Q: How can an antibody grip a surface where flexible, positively charged side chains lie among oily and aromatic ones? That is the problem at this site on a glutaredoxin family protein from a Spirochaetales bacterium.

The target sequence is: MIDRAYFDRSGATEGDPKVYLYALSDCEHCRAGMAYLDAHRIPYRYVYVDQLPPEVRINFKKEVGRRFYRNLLFPMLELPNGELLFGFEEPIWREKLDLPSL

The starting antibody Fv is: VH: QVQLQQSGAELVRPGTSVKVSCKASGYTFTDYAIEWIKQRPGQGLEWIGVIIPENGLKNYNEKFRVKATLTADKSSSTAYMQLSSLTSDDSAVYFCARFDFDYWGQGTLVTVSA VL: DIVMTQAAPSVPVTPGESVSISCRSSKSLLEADGDNELFWFLQRPGQSPQVLIYRALVRDSGVPDRFSGSGSGTAFTLRISRVEAEDVGVYYCMQLLQSPPTFGSGTRLEIK

The predicted pose of the binder on its target:
């Protein structure tokens, strides 16, 4: 996965990050995912993958393809156990983060 | 050192089958998919398909879907490609490669001769 | 299928000079993350192909910096500066944007 030093941005909630978000700088679904985490007061850090050095991004793609057998689908959310969620889908994020409905 | 060692050259008759092996060493075999590529003499490269050794999932170029069968044996760290109903068009060098094409086997020459 | 076109079947070069090899795709290879899914390979005589450039721009480990890739979308270039005798072989571009991966027809580099 990507070196934690590249996650130089934080969500609205202070504290040690519970999760790590992979985003694109111009991405509506990514903004929706961030808004969801902020609304539930989940501390997180995030990175704009499209702004990474190309070799860093390419190595990340190789690792995701190798480990998860999937192409990237933004946003992606890395959970504490190392599981990676592909795309923002509220029911899936709610279940995996153990959050209440609505 | 990552290495993909392929089986030796094959001289076979039309209508028969052949099985080419690709033995991996120097890395964890189940961590990488194995790609298969065909090269006819003096011609370019054609992708045949891919197999994921961990779970046996595979994806074929439609051109080769009936011709080729990909398998993998985790206990021996070896991938296999079987070519069926051989014709002269199947005469080629066949390569295995690791995802994402960073290491290649040395190639296996298959010659189909009447 | 995406068609990959290498218009020049061969390119002669004098050792020490530079050469460029062109590749075009029938469809844009640019992803939303900014990468082009275009790879360059060298196949030396009697050998298997070896990767030179990942995703248009990034050299594989151990590849000399006299090899460089450029281009985006549908047009790509591999540049080789200070060509050496060991650079003789056939250069292939390949797209990995969609299945099946497809290769260009190759460009043979010949040293005079």
């Amino acid at each position: 996965m990507i070196d934690r030093a590249y996650f130089d941005r934080s969500g609205a909630t202070e504290g040690d990050p519970k999760v790590y978000l992979y985003a694109l700088s111009d991405c509506e679904h990514c903004r929706a995912g961030m808004a969801y985490l902020d609304a539930h007061r989940i501390p997180y850090r995030y990175v704009y993958v499209d702004q990474l050095p190309p070799e860093v991004r390419i190595n990340f793609k190789k690792e995701v393809g190798r480990r998860f057998y999937r192409n990237l689908l933004f946003p992606m959310l890395e959970l504490p156990n190392g599981e990676l969620l592909f795309g923002f889908e509220e029911p899936i994020w709610r279940e995996k983060l153990d959050l209440p409905s609505l | 050192q990552v290495q993909l060692q392929q089986s030796g050259a094959e001289l076979v008759r039309p209508g028969t089958s052949v099985k080419v092996s690709c033995k991996a060493s120097g890395y964890t075999f189940t961590d990488y998919a194995i790609e298969w590529i065909k090269q006819r003499p003096g011609q370019g490269l054609e992708w045949i398909g891919v197999i994921i050794p961990e779970n046996g999932l595979k994806n074929y170029n439609e051109k080769f879907r009936v011709k080729a069968t990909l398998t993998a044996d985790k206990s021996s760290s070896t991938a296999y490609m079987q070519l069926s109903s051989l014709t002269s068009d199947d005469s080629a060098v066949y390569f295995c490669a690791r995802f994402d094409f960073d290491y290649w086997g040395q190639g296996t020459l298959v010659t189909v001769s009447a | 299928d995406i068609v990959m076109t290498q218009a020049a079947p061969s390119v002669p070069v004098t050792p020490g000079e530079s050469v460029s090899i062109s590749c075009r795709s029938s469809k844009s290879l640019l992803e939303a993350d900014g990468d082009n899914e275009l790879f360059w390979f060298l196949q030396r005589p009697g050998q298997s192909p070896q990767v030179l450039i990942y995703r248009a721009l990034v050299r594989d480990s151990g590849v000399p910096d006299r090899f460089s890739g450029s281009g985006s979308g549908t047009a790509f270039t591999l540049r080789i500066s200070r060509v050496e005798a060991e650079d003789v072989g056939v250069y292939y571009c390949m797209q990995l944007l969609q299945s099946p991966p497809t290769f260009g027809s190759g460009t043979r580099l010949e040293i005079k």

A: It has to offset those charges while fitting the nonpolar surfaces around them. All structures and binding effects here are computed predictions, not experimental measurements. Numbering runs sequentially along each chain. HC and LC mark the antibody's heavy and light chains, and unmarked residues belong to the target.

Q: What does LC D33->Y, in CDR-L1, do?

A: It is predicted to bind much more weakly than the starting design, our baseline. The aspartate forms a salt bridge with K61, rests against R57 and makes a backbone hydrogen bond to it. Tyrosine is bulky and uncharged, which probably suits this basic patch poorly, though the variant has no reliable pose to inspect.

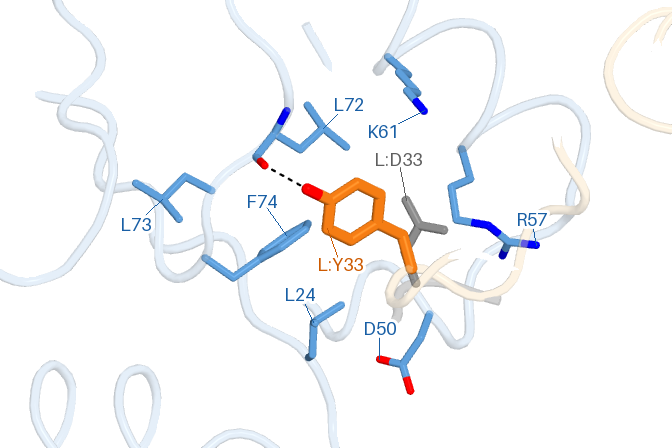
LC D33->Y near target R57 and K61, with the old side chain gray, the new one orange and target residues blue. Throughout, dashed lines are the polar contacts of just the one model drawn; a bond that most other predictions lack is treated as absent in the text.

Q: What about LC D35->A in the same loop, with LC R55->L in CDR-L2?

A: Predicted binding is much weaker. LC D35 forms salt bridges with R57 and K61, while LC R55 lies against I58 and K61. Leucine removes a positive charge near K61, but alanine gives up both bridges. No dependable pose emerges, and the two effects cannot be separated.

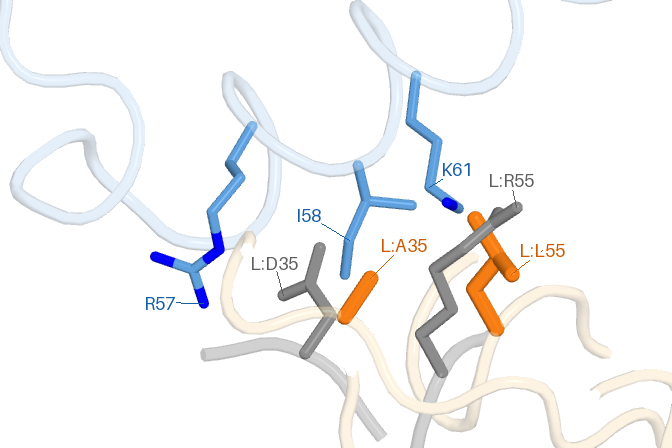
LC D35->A and LC R55->L with target R57, I58 and K61.

Q: And HC D31->N in CDR-H1, with HC F99->A in CDR-H3?

A: This variant is predicted to bind more weakly. In the baseline, HC D31 pairs with the charge of R66, and the HC F99 ring covers K62 and G65. Losing either the charge or the ring could be responsible, and the new pose is too uncertain to tell.

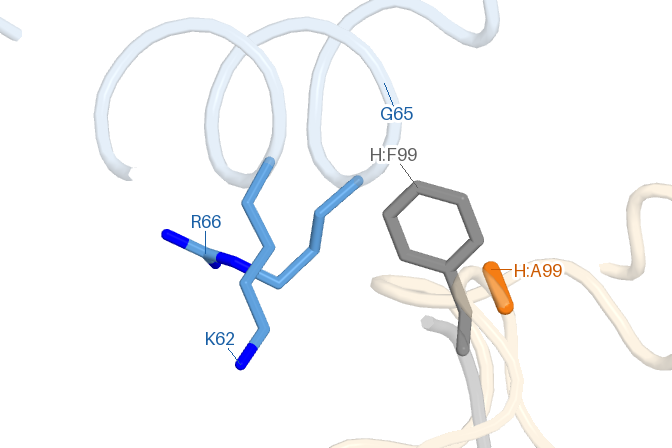
HC F99->A with target K62, G65 and R66.

Q: Suppose HC D31->K is combined with LC A32->L in CDR-L1?

A: The pair is expected to bind more weakly. The salt bridge to R66 goes, and the lysine only grazes R66 and Y69. The leucine, like the alanine before it, hardly reaches L24 and D50. Placing a positive charge beside R66 is a plausible cause.

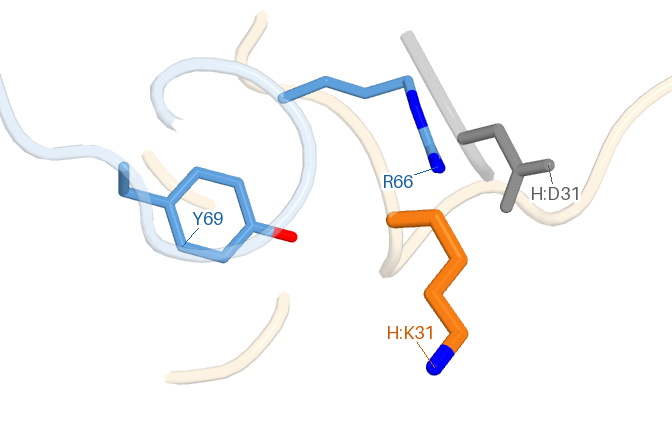
HC D31->K with target R66 and Y69.

Q: How does LC D33->M fare?

A: It is predicted to bind much more weakly, with no trustworthy pose. Methionine is more flexible than tyrosine but equally unable to form the salt bridge with K61. Together, the two results suggest that this position needs a short acidic side chain.

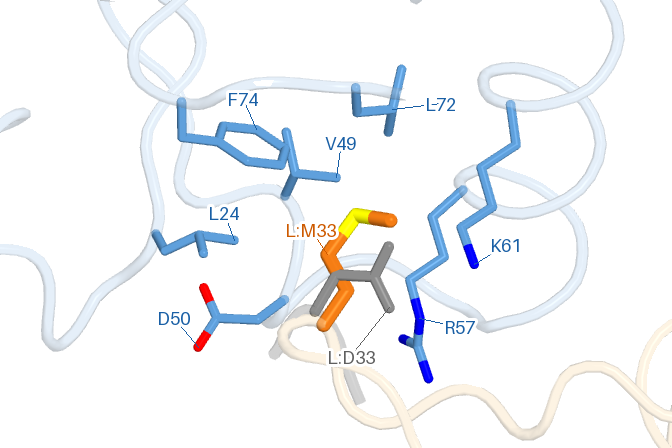
LC D33->M with target residues including D50, R57 and K61.

Q: What follows from LC D35->N with LC E37->Y, both in CDR-L1?

A: The antibody is predicted to bind more weakly. LC D35 bridges to R57 and K61, and LC E37 to K61. Neither neutral replacement keeps a stable contact, and the modelled pose changes. Removing two acids at once may leave this loop poorly anchored.

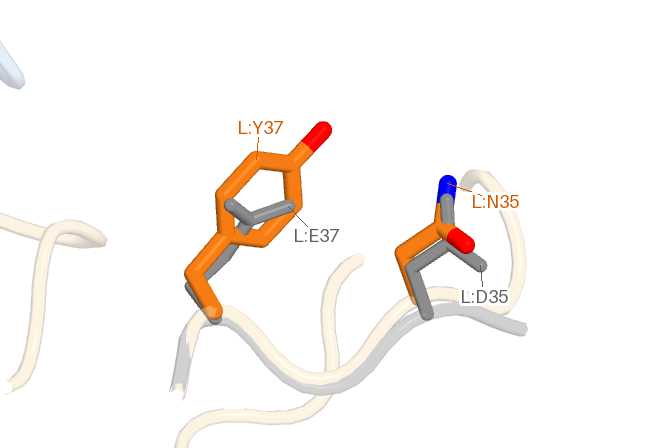
LC D35->N and LC E37->Y, with the old binder laid onto the new pose and no target residue close enough to draw.

Q: And HC Y32->L in CDR-H1, with LC D35->G?

A: Binding is predicted to be much weaker. The tyrosine ring that rests on R66 is lost, along with the acid facing R57 and K61. Glycine may also loosen the loop. The placement is unreliable, and neither mutation can be singled out.

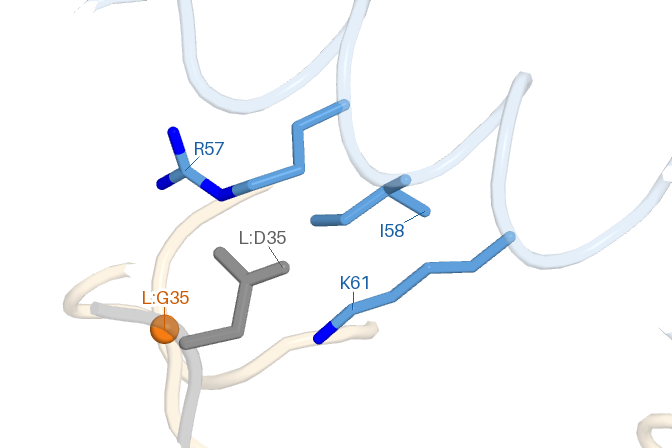
LC D35->G with target R57, I58 and K61, the variant laid onto the baseline pose.

Q: What happens with HC D102->I, in CDR-H3?

A: It is predicted to bind much more weakly and settles into no clear pose. The aspartate forms a salt bridge with K62, which isoleucine cannot do. That charge pair may help hold this baseline in place, though an effect on loop shape is also possible.

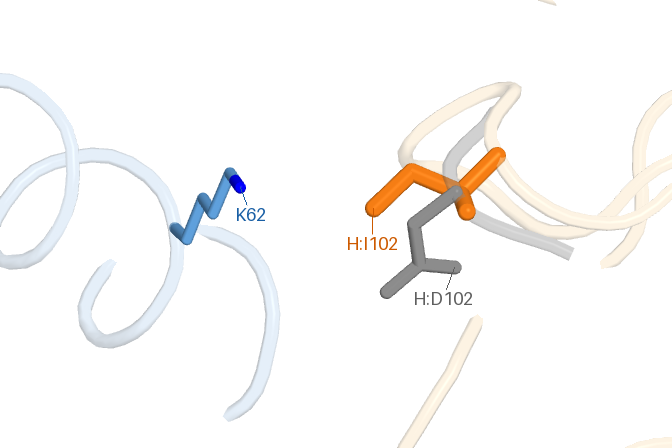
HC D102->I with target K62.

Q: What about LC L96->R, in CDR-L3?

A: This variant is predicted to bind more tightly and becomes the baseline. Leucine makes no lasting contact, whereas the longer, polar arginine hydrogen-bonds to Y69. HC E35 also gains a hydrogen bond to Y69, HC F99 packs against it, and HC D31 gains a backbone hydrogen bond to R66.

Enclosing Y69 apparently outweighs the losses: the salt bridge from HC D102 to K62, the backbone bond from LC D33 to R57, and the contact of LC V58 with E55.

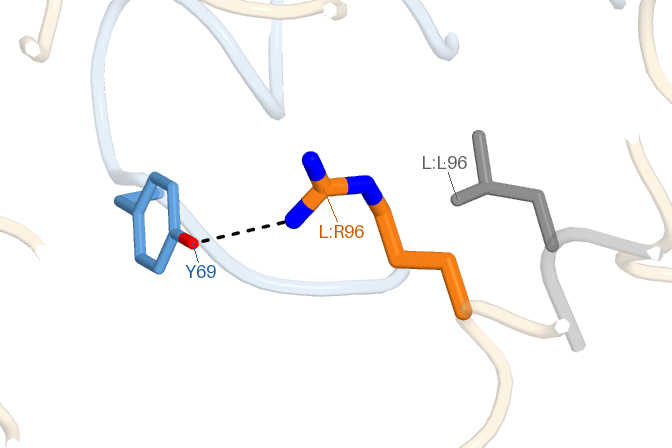
LC L96->R with target Y69.

Q: How about HC Y32->K with HC E35->D, both in CDR-H1?

A: They are predicted to bind much more weakly, without a reliable pose. Lysine replaces the ring against R66 with a like charge. Aspartate is one carbon shorter than the glutamate that touches and hydrogen-bonds to Y69, so it may fall short. Either could explain the drop.

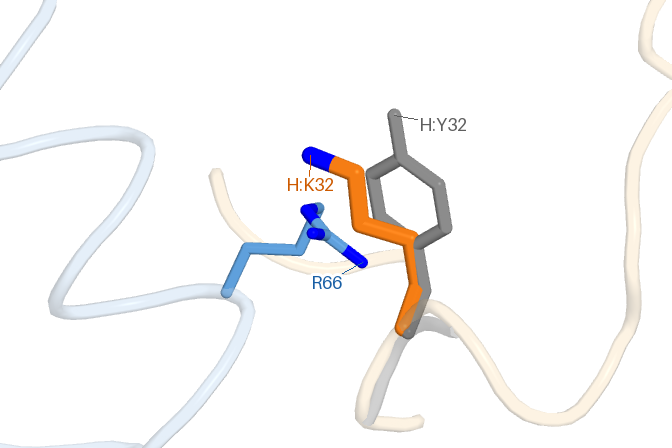
HC Y32->K with target R66, the variant laid onto the baseline pose.

Q: And HC F99->N with LC R96->H?

A: The prediction is weaker binding. Phenylalanine lies across G65, R66 and Y69, while asparagine only brushes the first two. Histidine loses the arginine's hydrogen bond to Y69. Elsewhere, LC E31 gains a salt bridge with K61 and LC V58 touches E55 again, but LC Y54 leaves K62. The looser hold on Y69 probably dominates.

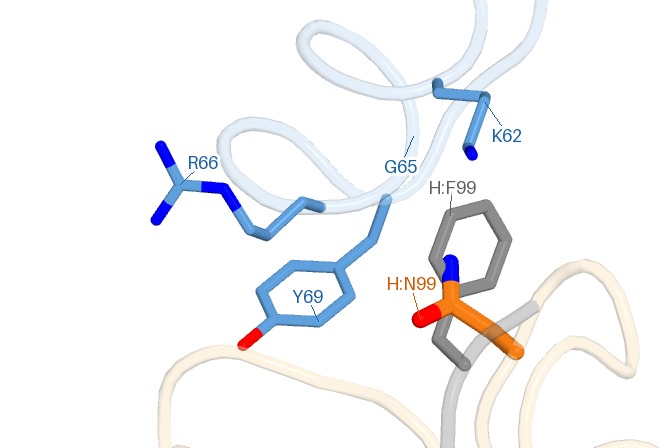
HC F99->N with target K62, G65, R66 and Y69.

Q: What comes of HC A33->P in CDR-H1, with LC Y54->W in the framework?

A: The pair is predicted to bind more tightly, and both mutations enter the baseline. Alanine touches Y69, whereas proline touches both Y69 and R66. Tryptophan keeps the tyrosine's contact with K62 using a broader ring, and HC F99 regains contact with K62. Fuller packing or a stiffer loop may help, but the credit cannot be divided.

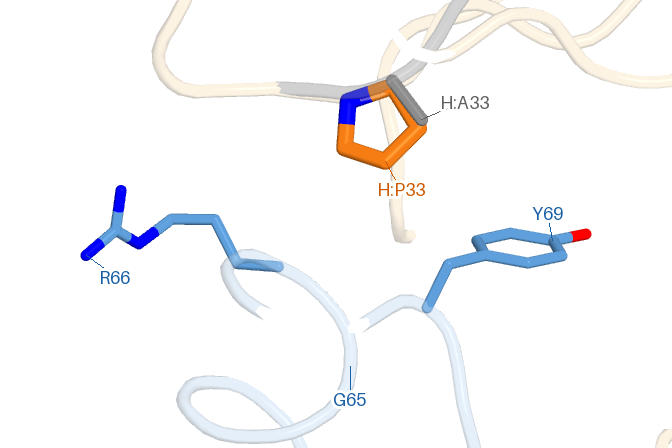
HC A33->P with target G65, R66 and Y69.

Q: What about HC D31->N with HC I52->L, in CDR-H2?

A: Predicted binding is about the same, so the baseline stays. Asparagine keeps the backbone hydrogen bond to R66, and leucine lies against Y69 as isoleucine does. The charge at HC 31 seems dispensable in this setting.

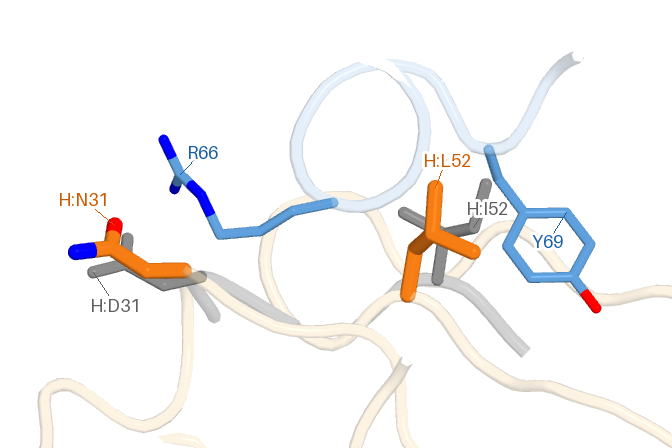
HC D31->N and HC I52->L with target R66 and Y69.

Q: And LC V58->I, in CDR-L2?

A: It is predicted to bind about as tightly as the baseline and is not adopted. Both side chains rest on target I58, and the extra carbon finds no new partner.

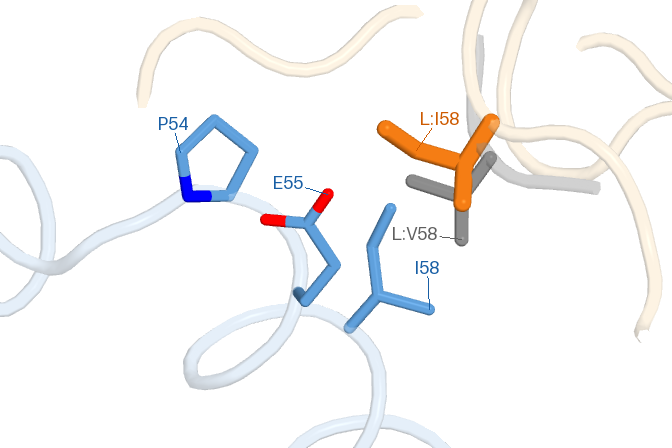
LC V58->I with target P54, E55 and I58.

Q: What does HC E35->V with LC V58->N do?

A: It is predicted to bind much more weakly. Valine loses both the hydrogen bond and the packing with Y69, while asparagine still touches target I58, though as a polar group on an oily surface. HC D31 also loses its bond to R66, and HC F99 pulls away from K62 and R66. This pattern points toward the lost glutamate, without isolating it.

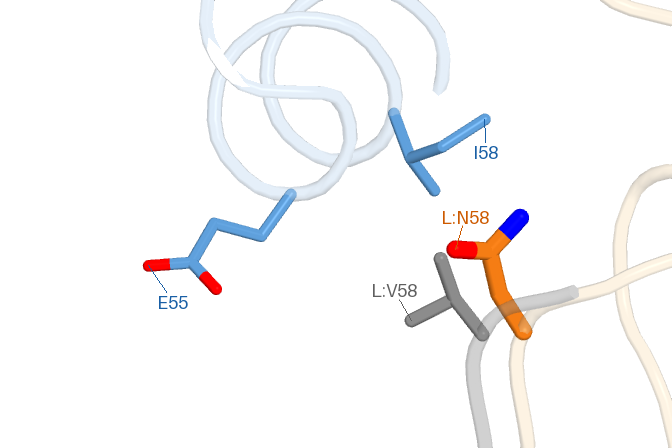
LC V58->N with target E55 and I58.

Q: Suppose LC E37->G accompanies LC V58->I?

A: This variant is predicted to bind more tightly and becomes the baseline. Glycine gives up the salt bridge with K61, while isoleucine now touches E55 as well as target I58. Since LC V58->I alone changes little, the gain seems to need the glycine, alone or in combination. The contacts do not explain why, though K61 does have other acidic partners.

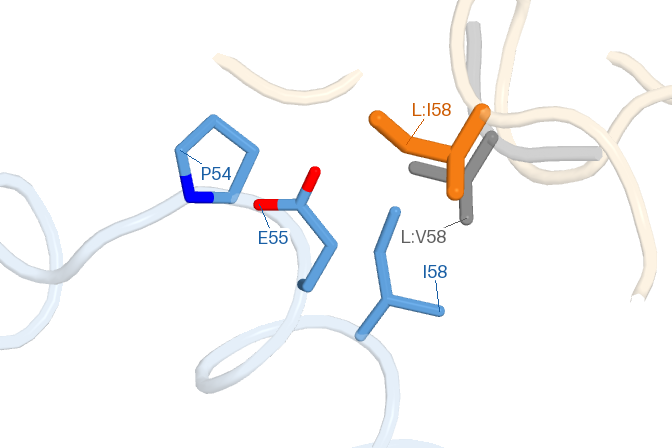
LC V58->I with target P54, E55 and I58.

Q: How does LC D35->I fare?

A: Predicted binding is essentially unchanged, and the aspartate stays. Isoleucine trades the salt bridges with R57 and K61 for packing against P54, R57, I58 and K61. LC D33 regains its backbone bond to R57 but leaves D50. Nonpolar contact, probably including the carbon stems of the basic residues, appears to compensate for the charge.

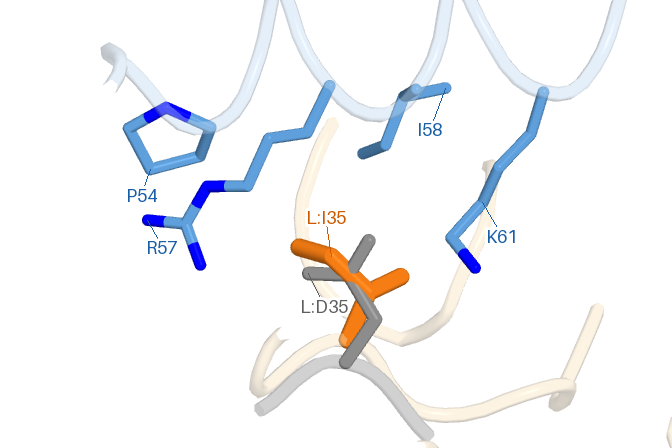
LC D35->I with target P54, R57, I58 and K61.

Q: Which design is best overall?

A: It carries HC A33->P and LC E37->G, LC Y54->W, LC V58->I and LC L96->R. It is predicted to bind much more tightly than the start, with a confidently modelled interface.

Its sequence is: VH: QVQLQQSGAELVRPGTSVKVSCKASGYTFTDYPIEWIKQRPGQGLEWIGVIIPENGLKNYNEKFRVKATLTADKSSSTAYMQLSSLTSDDSAVYFCARFDFDYWGQGTLVTVSA VL: DIVMTQAAPSVPVTPGESVSISCRSSKSLLEADGDNGLFWFLQRPGQSPQVLIWRALIRDSGVPDRFSGSGSGTAFTLRISRVEAEDVGVYYCMQRLQSPPTFGSGTRLEIK

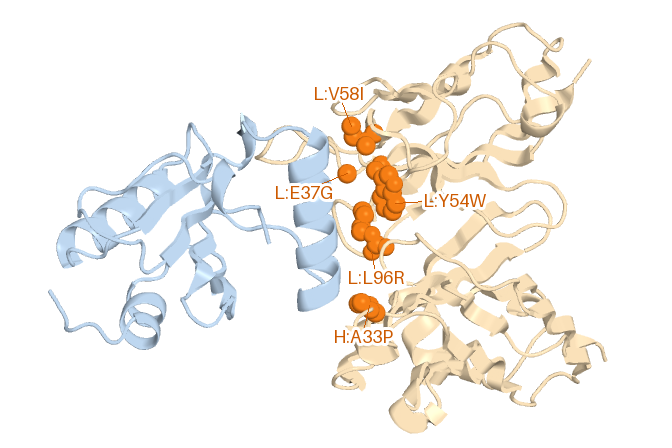
The whole final complex, with the target pale blue, the binder pale orange and side chains that differ from the start as orange spheres.

Q: What does this target want from a binder?

A: The predictions favor surrounding Y69 with hydrogen bonds from long polar side chains, HC E35 and LC R96, and packing from HC P33 and HC F99. Along K62, G65 and R66, they favor rings such as HC Y32, HC F99 and LC W54, although that evidence comes from paired mutations. Target I58 suits a branched nonpolar partner at LC 58.

Around R57 and K61, they favor well-placed acids, most clearly LC D33. LC 35 accepts aspartate or isoleucine in the improved design, and the acid at LC 37 can go. They disfavor large uncharged residues at LC 33, lysine beside R66, and shorter side chains around Y69. Isoleucine at HC 102 is also disfavored in the starting design, although the aspartate's salt bridge is absent from the final interface.